Side-chain changes in a minibinder against a bacterial antibiotic biosynthesis monooxygenase

A largely helical surface that mixes charged side chains with nonpolar ones poses a double problem: a binder must cover the nonpolar groups while leaving the charges either paired or in water. The site considered here, on a bacterial antibiotic biosynthesis monooxygenase, was of this kind. Every structure and effect reported below was computed rather than measured.

Target sequence: MLTKAVFATLVAREGKEAEVEVFLRSAKTIIEGEPGTRTWYAVKINSREYGIFDTFDDEKGMQTHLHGRVAEALAAQAPELFSEDPIISTYDILANT

Starting sequence of the 92-residue binder: QNFFDFRGLSEEEIETRIRLFRAFLAALETAIIVEIKGFLRKNVDDLDDGASPEELIARFREVLGRGNEEARELVARLREMAARNLEDFLRQ

Predicted complex (target, then binder):
């Protein structure tokens, strides 16, 4: 049963939008090796902003993800790709299908 | 269509393809280093949290050189990951 979610907002540096999309598409395979993350979506919000939405069974899975491989990859790429630090929000899931 | 077939492309189009391929390689390198760091955190007690990619690779080579089976399995998974990521990238 899903109980926790994260949404991360990413703001691409001017002129790096395509590179951000390449990075996000490649991150899919990192997540495939992380069983505690039940669903994972990378989305384009507008011309400069992107999001990652993901869901977890419990707090432990969420914390593992927040300190996991995608978070480290984001931190490593952020100086080149993003103009701002990621904005990360966490949520309790009230209902899902 | 072959991503590396530059015939008929303008200089700007070629430059863009090269730029995006470099971004792909950077993303792939980052994913590989992150996986190696994760492995080393589980298998080495004294890993510096601020270790550079070069330090991480050197430590991984040491573990791999001692015949560690889990390190060999990680290499195999990283090769598969790289191949899949490349295939996906070239189809864009």
């Amino acid at each position: 049963m899903l109980t926790k979610a994260v949404f991360a907002t990413l703001v691409a540096r001017e002129g790096k939008e395509a590179e951000v999309e390449v990075f996000l598409r490649s991150a899919k395979t990192i997540i495939e090796g992380e069983p505690g993350t039940r669903t994972w979506y990378a989305v384009k919000i507008n011309s400069r902003e992107y999001g990652i939405f993901d869901t977890f069974d419990d707090e432990k899975g969420m914390q593992t993800h927040l300190h996991g491989r995608v978070a480290e990859a984001l931190a490593a790429q952020a100086p080149e790709l993003f103009s701002e630090d990621p904005i990360i929000s966490t949520y309790d899931i009230l209902a899902n299908t | 269509q072959n991503f590396f077939d530059f015939r008929g492309l303008s200089e700007e189009e070629i430059e863009t393809r090269i730029r995006l391929f470099r971004a792909f390689l950077a993303a792939l390198e980052t994913a590989i280093i992150v996986e190696i760091k994760g492995f080393l955190r589980k298998n080495v007690d004294d890993l510096d949290d601020g270790a550079s990619p070069e330090e991480l690779i050197a430590r991984f080579r040491e573990v791999l050189g001692r015949g560690n089976e889990e390190a060999r399995e990680l290499v195999a998974r990283l090769r598969e990951m790289a191949a899949r990521n490349l295939e996906d990238f070239l189809r864009q």

In the starting model, binder helix 1 ran from target A18 and E19, past F23 and I30, to R69, E72 and A73. Binder helix 3 lay against target V22, T29 and E32. Each mutant was made from, and compared with, the current lead, initially this starting design.

For L20E/A23G, predicted affinity declined steeply from that of the current lead. In helix 1, binder L20 had rested on target A18, and binder A23 on target E19. The mutant could not be placed reliably, so its contacts were unknown. A glutamate near target E19 may have been repelled, and glycine may have weakened the helix, but the two effects were not separated.

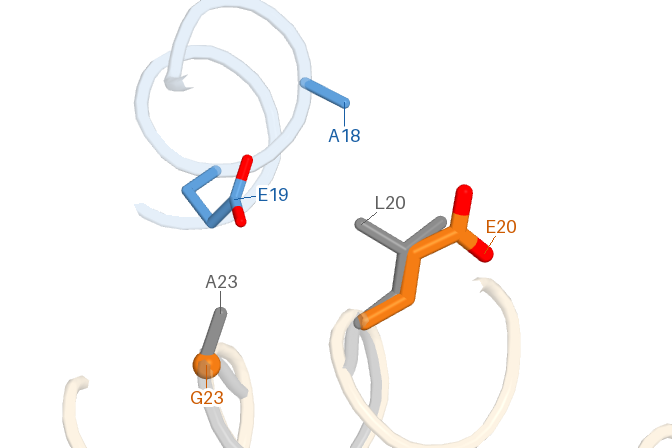
L20E/A23G laid onto the earlier design's pose near target A18 and E19, with old side chains gray, new ones orange and target residues blue. These views use one predicted model apiece and draw its polar contacts as dashes; only those that persist from model to model count as bonds in the text.

Binding was next modelled for A26R, and the result was parity with the current lead, which was retained. This helix 1 alanine had only grazed target Q77. Arginine formed a salt bridge with target E80 but also approached the positive target K16, so attraction and repulsion may have cancelled.

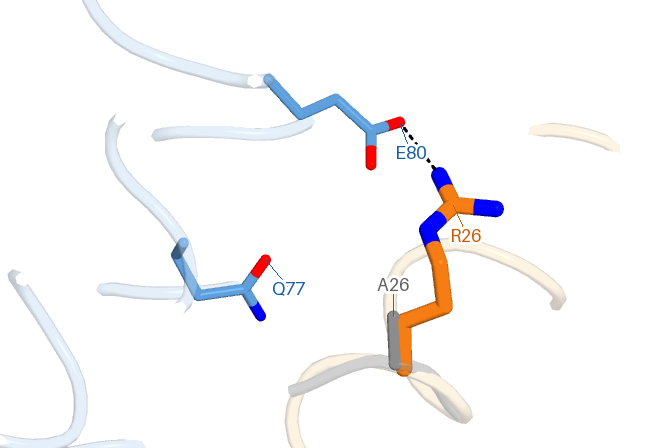
Binder A26R with target Q77 and E80.

L20F/M81V was predicted to be a far poorer binder than the current lead. Binder L20 had contacted target A18, whereas M81 in helix 3 had scarcely reached target T29. No dependable arrangement emerged for the mutant. The aromatic ring may have fitted badly at position 20, or the beta-branched valine may have disturbed helix 3.

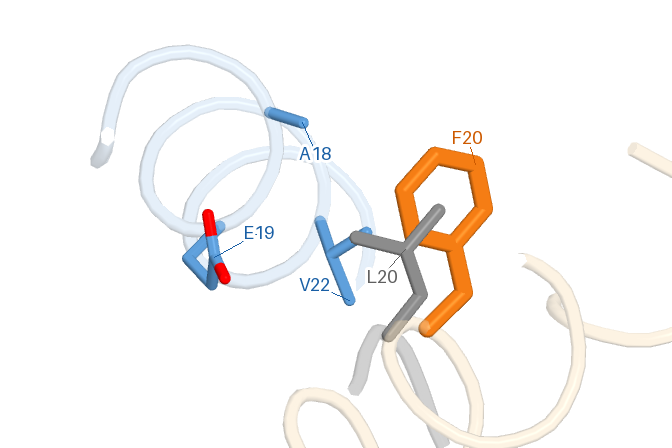
Binder L20F with target A18, E19 and V22.

Judged against the current lead, A23V/A27P had a much looser predicted hold on the target. The two helix 1 alanines had sat against target E19 and F23, respectively, and the mutant's position was uncertain. Proline lacks the amide hydrogen needed within a helix, making it a plausible cause, although valine could also have contributed.

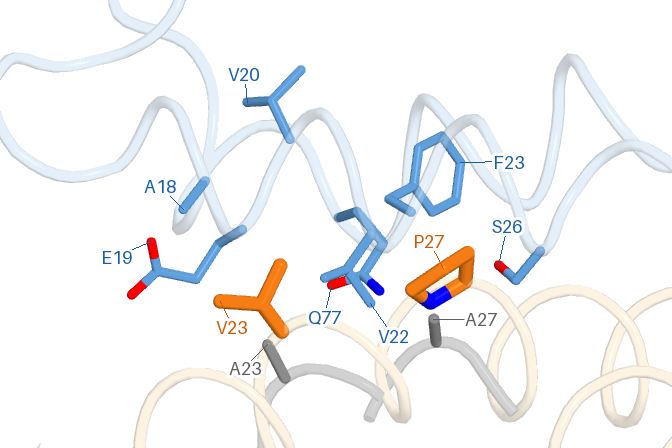
Binder A23V/A27P laid onto the earlier design's pose, with target residues including E19, V22 and F23.

Computed affinity for K37Y/R84F fell far below that of the current lead. Binder K37 in helix 1 had lightly brushed target E72, and R84 in helix 3 had formed a salt bridge with target E32. The mutant gave no trustworthy complex. Both changes removed a positive charge beside a target glutamate, which may explain the loss.

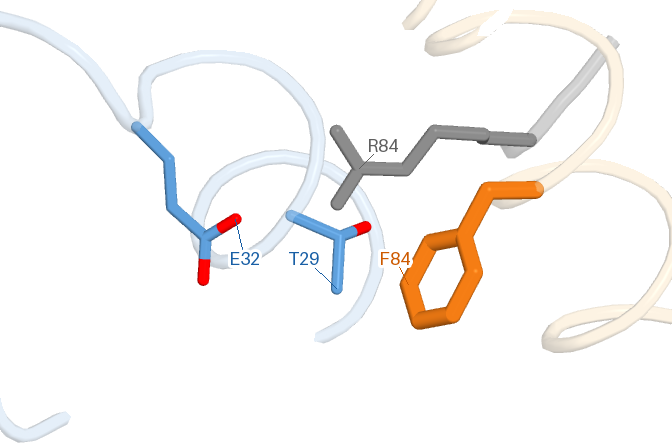
Binder R84F with target T29 and E32.

When G38F was examined, the result was a large gain in predicted binding over the current lead. Glycine in this part of helix 1 had made no steady contact, whereas phenylalanine lay against target G68, R69 and E72. Elsewhere, binder T30 and the backbone of binder A26 gained hydrogen bonds to target Q77, and binder K37 gained a salt bridge to target E72. The ring probably covered surface left open by the target's glycine, and replacing the binder's glycine may also have steadied the helix. This mutant became the current lead.

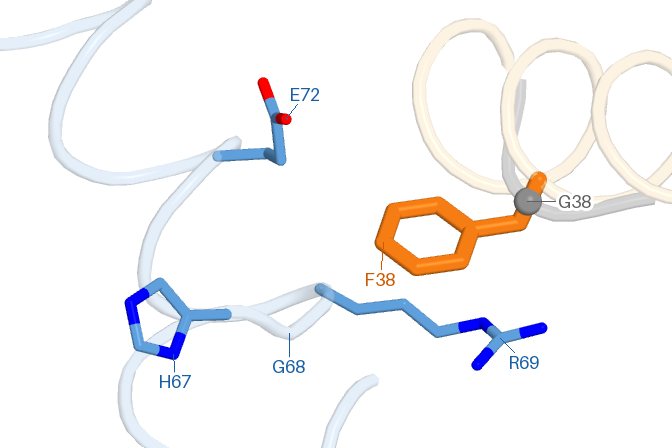
Binder G38F with target H67, G68, R69 and E72.

D49E was predicted to bind on par with the current lead and was not kept. This loop aspartate had no persistent contact with the target. The longer glutamate came near the like charge of target E72, apparently at little cost, perhaps because a loop side chain can remain in water.

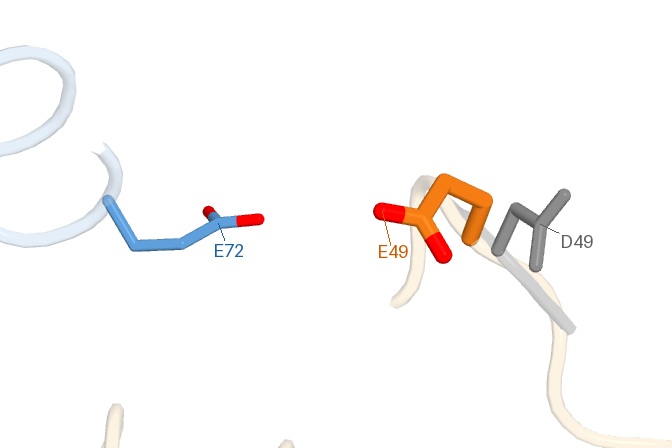
Binder D49E with target E72.

Relative to the current lead, the modelled hold of R19N/A26L was much looser. Binder R19 in helix 1 had lain along target E19 and paired with its charge, while the shorter, neutral asparagine made no steady contact. Position 26 lost its backbone hydrogen bond to target Q77, which leucine only skimmed. A new contact between binder N85 and target S26 evidently did not compensate, and either loss could have mattered.

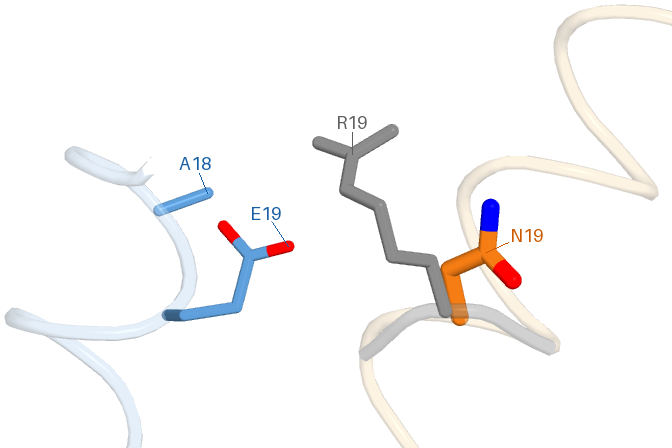
Binder R19N with target A18 and E19.

For L20I/A23L, expected affinity dropped sharply from that of the current lead. Binder L20 had met target A18 and V22, and binder A23 had met target E19 and V22. The mutant's placement was unreliable, leaving no contacts to explain the result. Both positions stayed nonpolar, so side-chain shape may have been at issue.

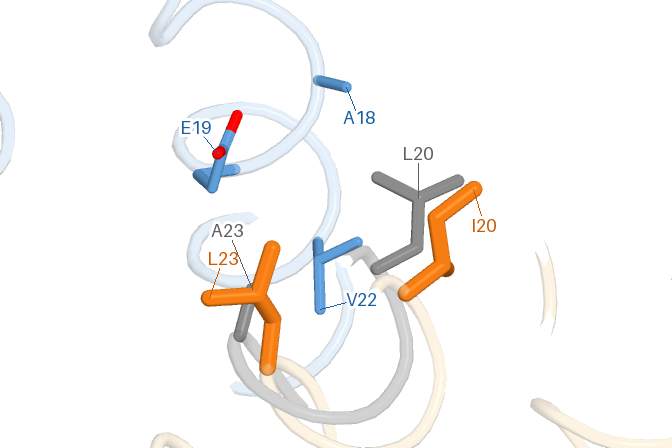
Binder L20I/A23L with target A18, E19 and V22.

Modelling the binding of A27P/F38H gave a large loss relative to the current lead. Binder A27 had touched target F23, and binder F38 had covered target G68, R69 and E72. No credible binding arrangement remained. This agreed with the earlier mutant carrying proline at position 27, although the more polar histidine may also have been a poor substitute for phenylalanine.

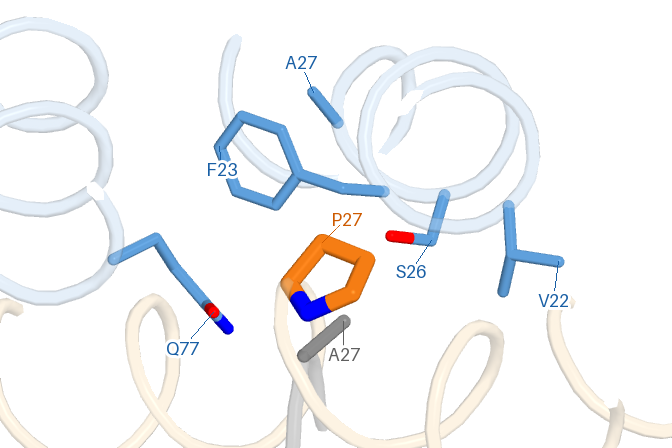
Binder A27P laid onto the earlier design's pose, with target residues including V22, F23 and S26.

R19I/T30L was predicted to bind far more weakly than the current lead. Isoleucine gave up the salt bridge to target E19 and hardly reached that residue. Leucine, midway along helix 1, contacted target A73, A76 and Q77 but could not replace threonine's hydrogen bond to Q77. Binder A26 also lost its hydrogen bond to target Q77, while binder V34 and F89 lost contact with target E72 and V22, respectively. The added nonpolar contact seemed a poor exchange for these interactions.

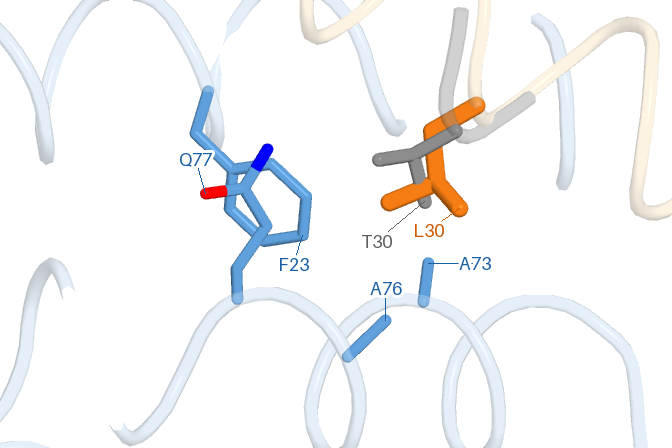
Binder T30L with target F23, A73, A76 and Q77.

Compared with the current lead, L20R/E35Q had a far looser computed hold. Leucine's contacts with target A18 and V22 dwindled to a glancing touch of arginine on V22. Further along helix 1, binder E35 had lain against target R69 in a salt bridge, whereas glutamine offered only a hydrogen bond. Lost nonpolar contact, lost charge pairing or both could have been responsible.

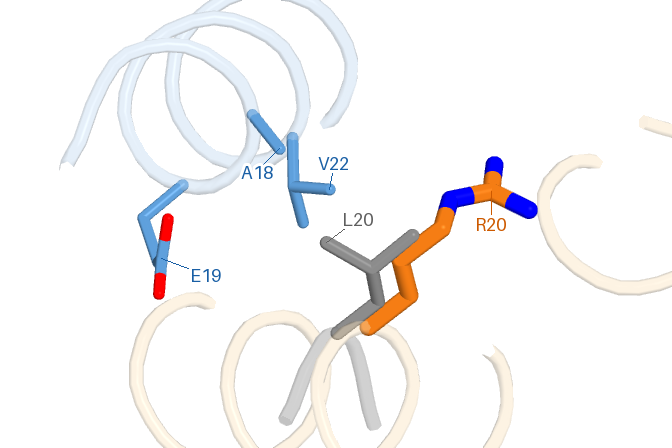
Binder L20R with target A18, E19 and V22.

The predicted affinity of A23K/R41N showed a large decline from the current lead. Binder A23 had rested on target E19 and V22, and R41 in the same helix had formed a salt bridge with target E72. The mutant could not be positioned with confidence. Lysine might have suited the nearby target E19, so removal of R41 was a reasonable suspect, but neither change was tested alone.

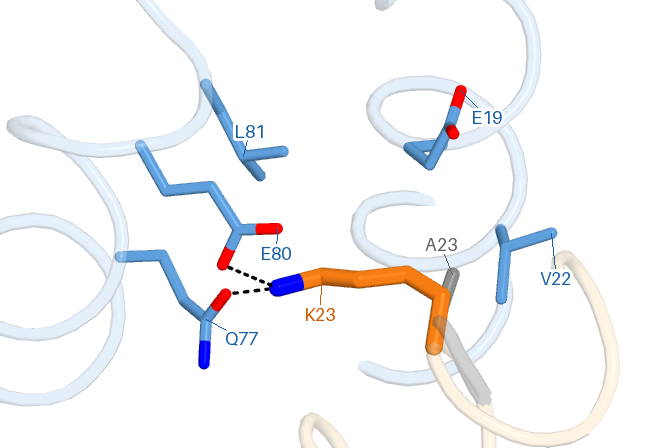
Binder A23K with target E19, V22, Q77, E80 and L81.

For M81T, the binding prediction returned parity with the current lead, which stayed in place. Methionine and threonine alike made only marginal contact with target T29, suggesting that this helix 3 side chain contributed little to the interface.

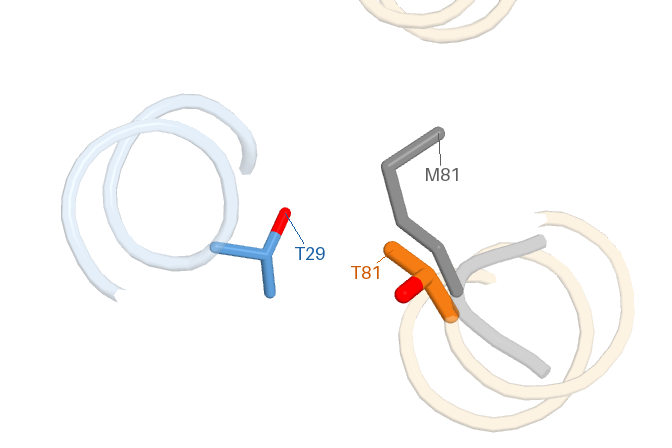
Binder M81T with target T29.

V34P/R84K was expected to be a much poorer binder than the current lead. Binder V34 had nestled against target R69 and E72, and binder R84 had paired with target E32. The mutant complex was too uncertain to interpret. Lysine preserved the positive charge, so proline within helix 1 seemed the likelier cause, though this was not isolated.

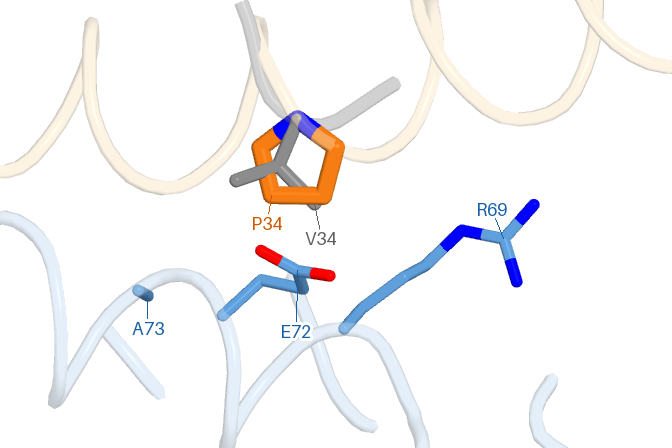
Binder V34P laid onto the earlier design's pose, with target R69, E72 and A73.

Judged against the current lead, A27S/A31F had a firmer predicted hold. Binder A31 in helix 1 had reached only target I30, whereas phenylalanine spread across target F23, S26, A27, I30 and A73. Serine at binder position 27 kept the contact with target F23. Fuller coverage of this mostly nonpolar patch between target helices was a plausible explanation, but the gain belonged to the pair. Both changes were carried into the current lead.

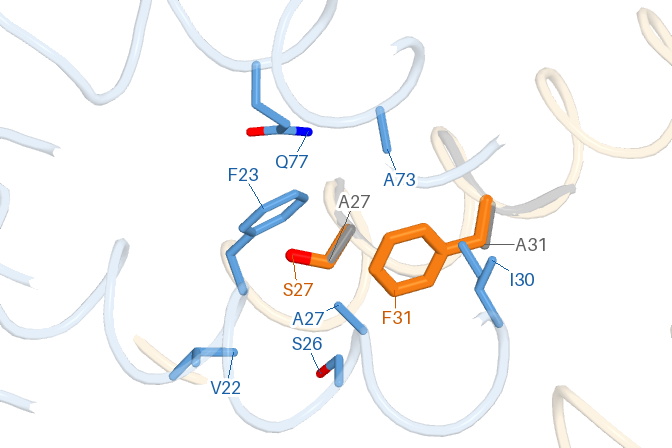
Binder A27S/A31F with target residues including F23, S26, A27, I30 and A73.

For A23R/F24L, predicted affinity improved over the current lead. Arginine in helix 1 retained alanine's contacts with target E19 and V22 and extended to target L81. It also formed salt bridges with target E19 and E80 and a hydrogen bond with target Q77, which may have outweighed its closeness to target K16. Binder F24 had only brushed target V22 and S26, while leucine settled against V22, as did binder L20. Binder N85 gained contact with target S26, although binder S27 and V34 lost theirs with target F23 and A73, respectively. The two changes, whose shares were unresolved, entered the current lead together.

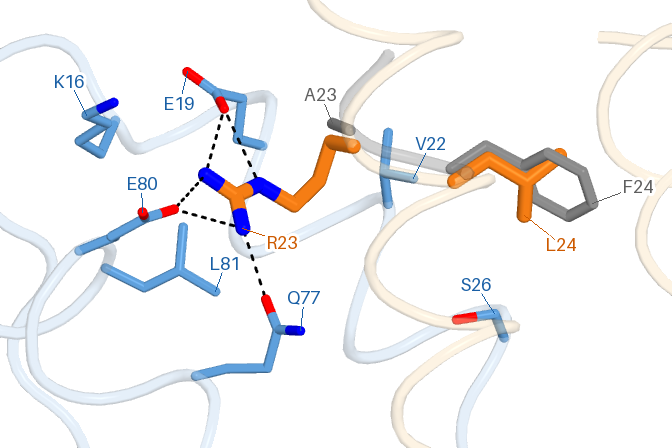
Binder A23R/F24L with target residues including K16, E19, V22, Q77, E80 and L81.

Binding computed for D88L was about equal to that of the current lead, and the change was not kept. Both aspartate and leucine at this helix 3 position only just reached target K28, so removing the charge appeared to sacrifice little.

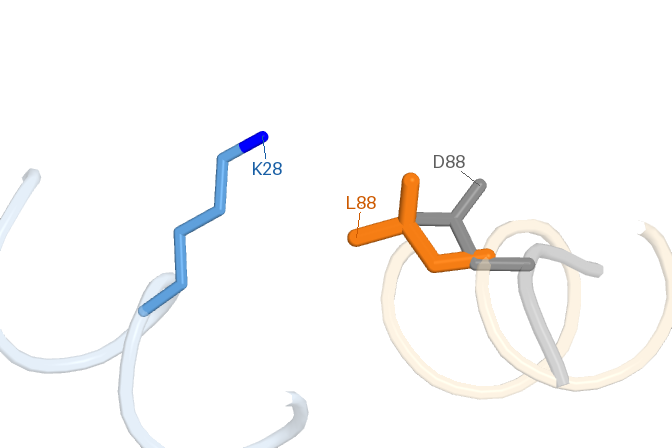
Binder D88L with target K28.

The best design overall was A23R/F24L/A27S/A31F/G38F. Its interface was modelled with confidence, and its predicted binding was far better than that of the starting design.

Final binder sequence: QNFFDFRGLSEEEIETRIRLFRRLLASLETFIIVEIKFFLRKNVDDLDDGASPEELIARFREVLGRGNEEARELVARLREMAARNLEDFLRQ

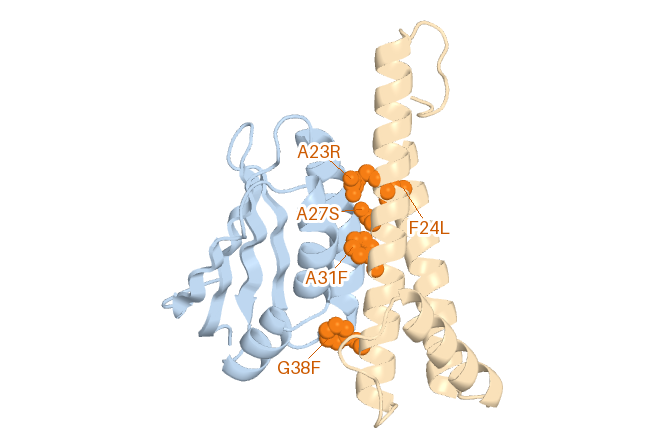
The whole final complex, with the target pale blue, the binder pale orange and side chains that differ from the start as orange spheres.

The predictions favored an interface carried by an unbroken helix 1, with aromatic side chains over open target surface. The clearest case was binder F38 against target G68, R69 and E72, the only gain traced to a single change. Binder F31, introduced with S27, covered the patch around target F23, I30 and A73. Leucines at binder positions 20 and 24 suited target V22, and binder V34 supplied nonpolar contact with target R69 and E72.

Around these residues, the predictions favored complementary polar groups: arginines at binder positions 19 and 23 facing target E19, with R23 also reaching E80; binder K37 and R41 facing target E72; binder E35 facing target R69; and binder T30 and the A26 backbone hydrogen bonding to target Q77. Helix 3 added R84, N85 and F89 against target E32, T29 and V22, respectively. Single changes at binder positions 26, 49, 81 and 88 made little difference. The predictions disfavored mutants that put proline in helix 1, replaced binder L20 or removed established salt bridges, although each of these cautions rested on paired changes.